The starting design was a 67-residue, two-helix minibinder set against a putative beta-lactamase-inhibitor-like, PepSY-like domain-containing protein from Bacteroidales.

Target sequence: MKKLFALFIGLAALQTVACADDKPIALKDLPAAAQQFLKQYFPDVKATYAKVDNDLWGKNYDVLMADGSSVEFDKNGNWTDVSCKASQVPAAVIPQAIRNHVAQQHPDQRIVSIDRDSKDYEVKLSNGVELKFDLKFNLIGFDD

Starting binder: SLSPDEIFIIEVTILTKLMDIVEELIDKEEDPEDKEFLEMLYAILYEILYRVWQAHKELEKRKKKQN

The binder's first helix lay near target L64, A66 and K46. Its second ran along the target's N-terminal helix and onto the strands bearing Y49 and L64. All structures and binding effects described here were computed, not measured. Each mutant was compared with its parent, the best design up to that point.

## Mutant 1: R62A

Binder R62, in the second helix, had no steady contact with the target. With R62A, the binder was predicted to grip about as well as before. Alanine made no contact either, and the parent was retained.

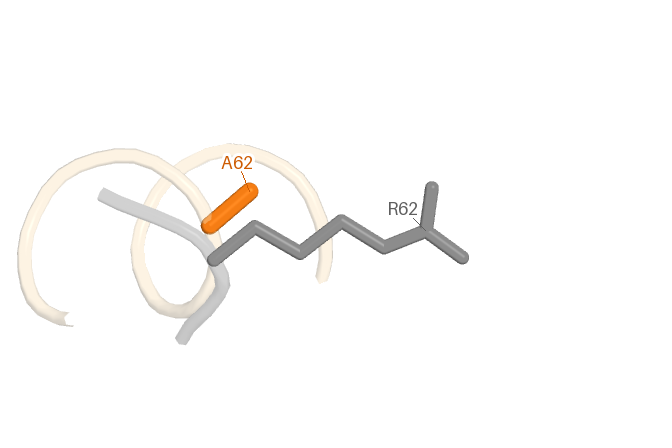
R62A, with no target residue near enough to draw; close-ups show old side chains in gray, new ones in orange and target residues in blue. In every panel, a dashed line is a polar contact in that particular model; the text goes by what most predictions agree on, which may be fewer bonds.

## Mutant 2: M19K

Binder M19, in the first helix, only grazed target T48. The predicted outcome of M19K was a large gain in binding. Lysine hydrogen-bonded to both the side chain and backbone of T48, suggesting that this strand offered polar partners that methionine could not use. Binder T16 also gained a hydrogen bond to T48, while binder E23 lost its salt bridge to target K46. This mutant became the parent.

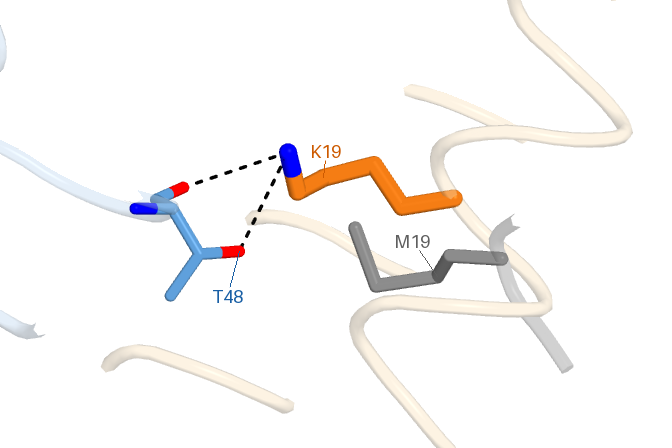
M19K beside target T48.

## Mutant 3: T16H and D20E

In the first helix, binder T16 packed against and hydrogen-bonded to target T48, and binder D20 formed a salt bridge with target K46. Together, T16H and D20E were a likely improvement. Histidine kept the T48 interactions and also reached target A66, while glutamate preserved the salt bridge. Either longer side chain may have fitted better, and both were carried forward.

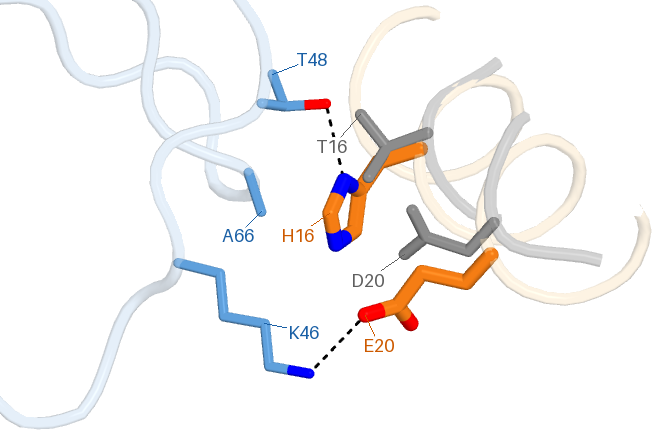
T16H and D20E with target K46, T48 and A66.

## Mutant 4: I44F

Binder I44, in the second helix, had no steady target contact in this parent. Adding I44F was expected to leave binding essentially unchanged. The ring packed against target I9, but binder V12 lost contact with target G68, possibly an even trade. The parent stood.

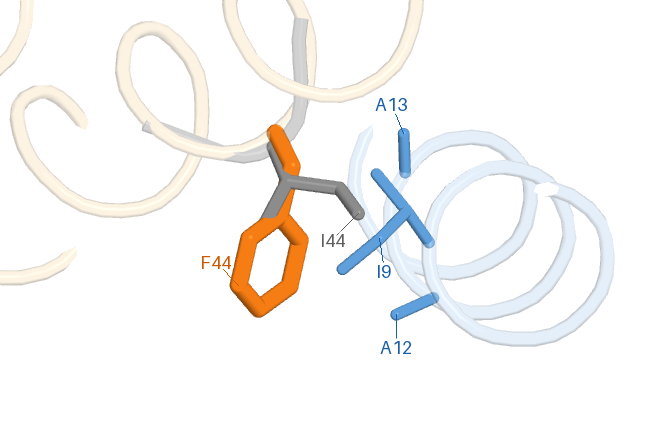
I44F near target I9, A12 and A13, with the old binder overlaid on the new pose.

## Mutant 5: K65A

Binder K65, near the end of the second helix, made no lasting target contact. Carrying K65A, the modelled binder bound as before. Alanine was equally uninvolved, and the replacement was dropped.

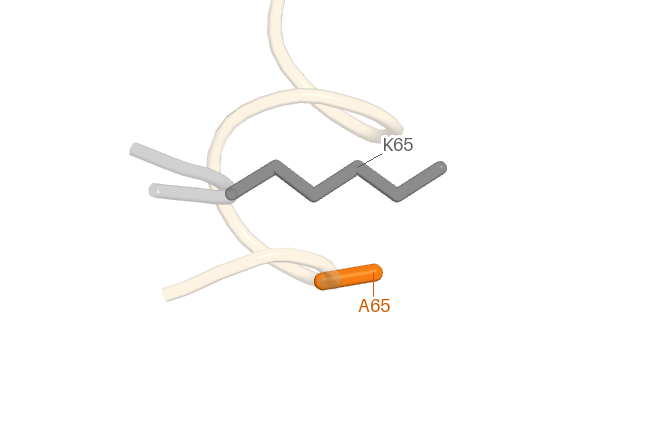
K65A, with no target residue close enough to draw.

## Mutant 6: I44F and Y46Q

Binder I44 lacked a steady partner, while nearby binder Y46 rested against target Y49. With I44F and Y46Q, the binder was predicted to grip better. Phenylalanine packed against target I9 and A12, glutamine still met Y49, and binder E47 gained a hydrogen bond to target T16. Since I44F alone had been neutral, the gain probably came from Y46Q or the combination. Both entered the parent.

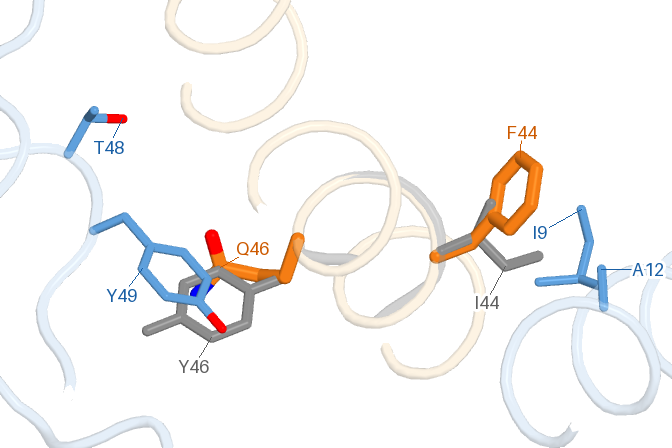
Y46Q and I44F with target I9, A12, T48 and Y49, the old binder overlaid on the new pose.

## Mutant 7: L59Y

Binder L59, late in the second helix, had no stable partner on the target. The computed outcome of L59Y was a wash. The larger tyrosine found no partner either and was not kept.

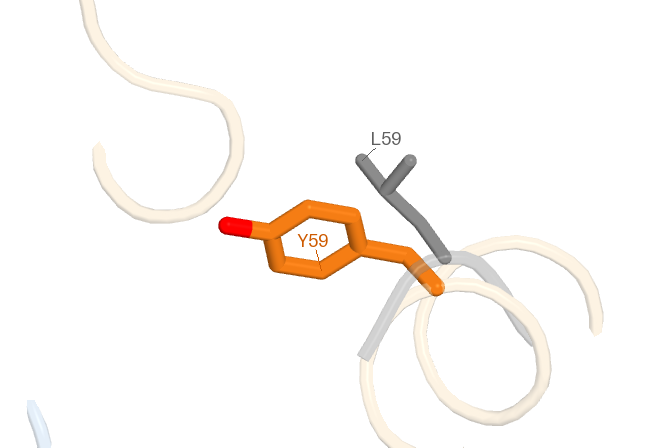
L59Y, with no target residue within drawing range.

## Mutant 8: T13M and F37E

Binder T13 brushed target A66, and binder F37 packed against F5 and A6 of the target helix. T13M with F37E was likely neutral. Methionine only skimmed target A66 and D67, glutamate made no steady contact, and the salt bridge from binder D34 to target K2 disappeared. These contacts at the helix tip may have contributed little. The parent remained.

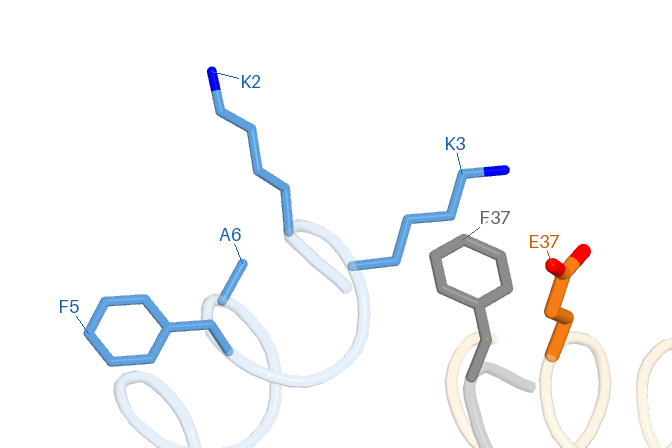
F37E near target K2, K3, F5 and A6.

## Mutant 9: P32E and R62A

Binder P32 and R62, toward opposite ends of the second helix, both lacked steady target contacts. Adding P32E and R62A was expected to make no real difference to binding. Both positions stayed out of the interface, and neither replacement was adopted.

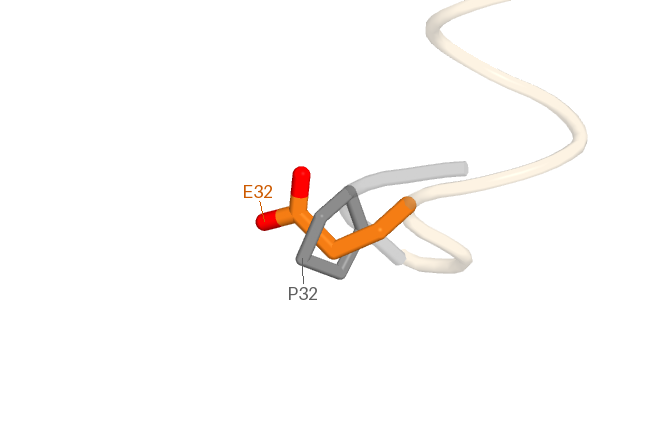
P32E, with no target residue near enough to show.

## Mutant 10: L49F

Binder L49, midway along the second helix, nestled against target T48, Y49 and L64. Bearing L49F, the modelled binder bound far less readily. Phenylalanine met target L64 and A66 instead, the pose shifted, and binder F8 and V12 both came away from L64. The ring was probably too bulky for the space leucine filled, and new salt bridges from binder D5 did not compensate. Leucine stayed.

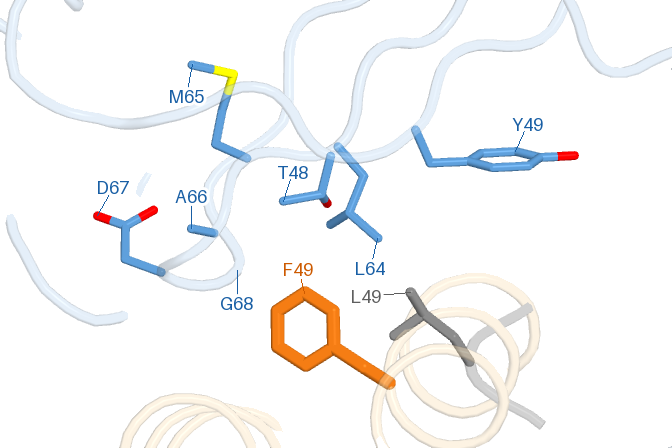
L49F among target T48, Y49, L64, M65, A66, D67 and G68.

## Mutant 11: F37W and E47Q

Binder F37 lay against target F5 and A6, while binder E47 touched target A13 and hydrogen-bonded to target T16. With F37W and E47Q, the predicted grip was about the same. Tryptophan kept the same partners, and glutamine packed against A13 and T16 without the hydrogen bond, which therefore seemed dispensable. The parent was unchanged.

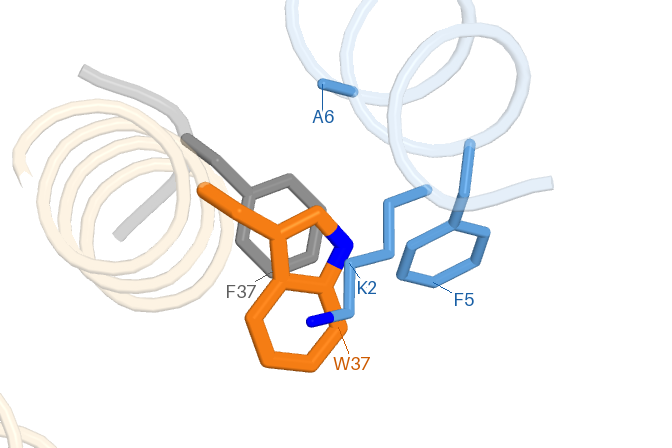
F37W beside target K2, F5 and A6.

## Mutant 12: F8H and H56N

Binder F8, in the first helix, covered target L64 and G68, and binder H56, in the second, grazed target K85. The predicted outcome of F8H with H56N was a large loss. Histidine barely reached L64 and G68, and asparagine had no steady contact. Weaker hydrophobic packing at position 8 was a plausible cause, though it was not isolated. Both replacements were discarded.

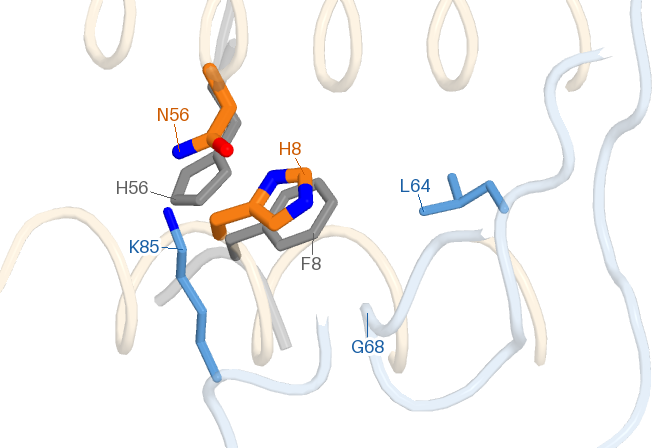
F8H and H56N with target L64, G68 and K85.

## Mutant 13: D5N and E20D

Binder D5 only lightly touched target K85, while binder E20 paired with target K46. D5N with E20D was likely a major setback. Asparagine still grazed K85 but carried no charge, and the shorter aspartate lost the K46 salt bridge. Aspartate had made that bridge in earlier designs, so length alone was an incomplete explanation, and weaker attraction to either lysine could have mattered. The parent was kept.

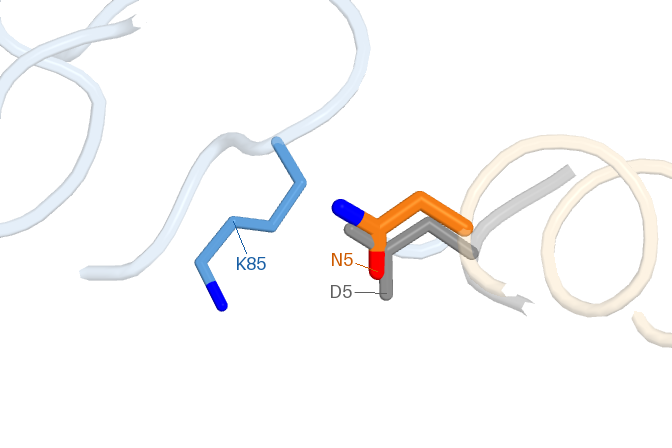
D5N beside target K85.

## Mutant 14: H16L and H56Y

Binder H16 hydrogen-bonded to target T48 and packed against T48 and A66, while binder H56 skimmed target K85. Adding H16L and H56Y was expected to make binding much weaker. No reliable pose emerged, so new contacts could not be assigned. Leucine could not supply the hydrogen bond, but tyrosine at position 56 might also have been responsible. Neither was retained.

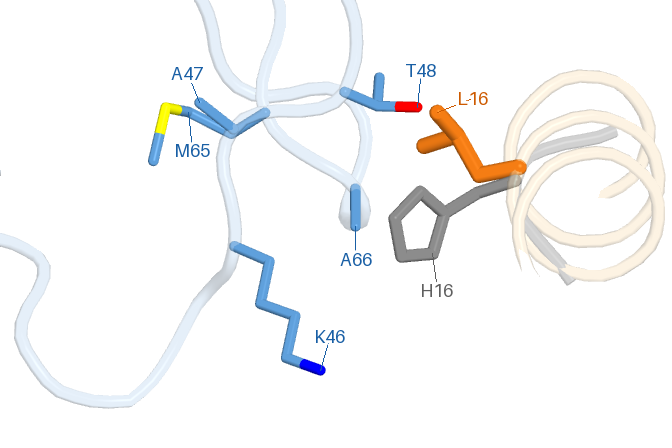
H16L near target K46, A47, T48, M65 and A66, with the mutant overlaid on the parent's pose.

## Mutant 15: K19W and L49S

Binder K19 hydrogen-bonded to target T48, and binder L49 packed against target T48, Y49 and L64. Carrying K19W and L49S, the binder was predicted to bind far less readily. Its placement was too uncertain to read contacts from. Losing lysine's hydrogen bonds, leucine's hydrophobic bulk or both could have been the cause. The parent stood.

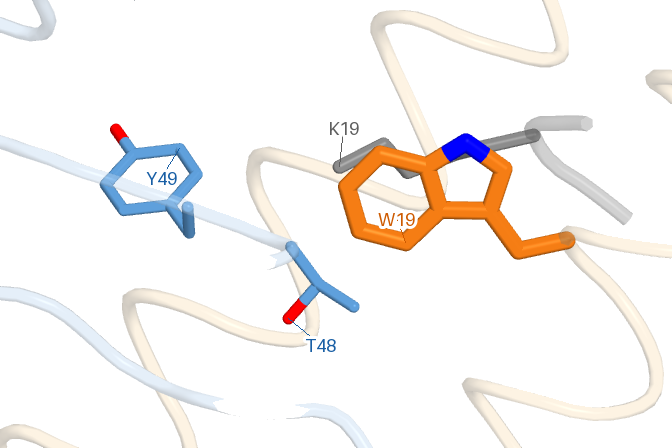
K19W near target T48 and Y49.

## Mutant 16: F44I and E47S

Binder F44 rested on target I9 and A12, and binder E47 engaged target A13 and T16. With F44I and E47S, the predicted grip was little changed. Isoleucine still reached I9, while serine only brushed target T16 and V17, again suggesting a tolerant surface on the target helix. The pair was not carried forward.

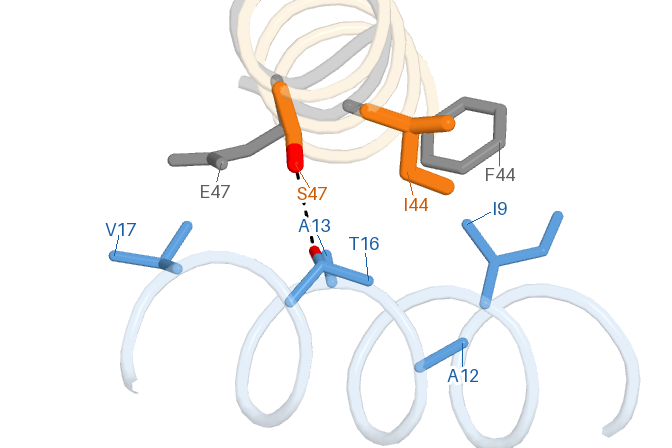
E47S and F44I with target I9, A12, A13, T16 and V17.

## What the target favored

The best design was mutant 6, carrying T16H, M19K, D20E, I44F and Y46Q. It had a confidently modelled interface and was predicted to bind far better than the starting design.

Final binder: SLSPDEIFIIEVTILHKLKEIVEELIDKEEDPEDKEFLEMLYAFLQEILYRVWQAHKELEKRKKKQN

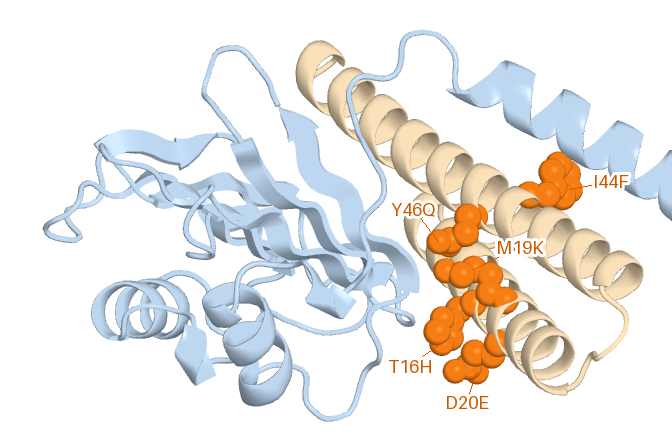
The final complex, with the target pale blue, the binder pale orange and side chains differing from the start as orange spheres.

The predictions favored hydrogen-bonding side chains facing target T48, most clearly binder K19 and probably H16. They favored a leucine-sized hydrophobic residue at binder position 49 and, on evidence from paired replacements, phenylalanine at 8 over target L64, glutamate at 20 beside target K46, and glutamine at 46. Binder Y50 and W53 also packed against the target's strands, but were never varied.

Binder positions 37, 44 and 47, facing the target helix, tolerated varied side chains, and replacements at 32, 59, 62 and 65 achieved little. The changes to avoid were extra bulk at 49 and, less certainly, removing polar partners for T48, weakening the packing on L64, disturbing the acids at 5 and 20, or replacing binder H56.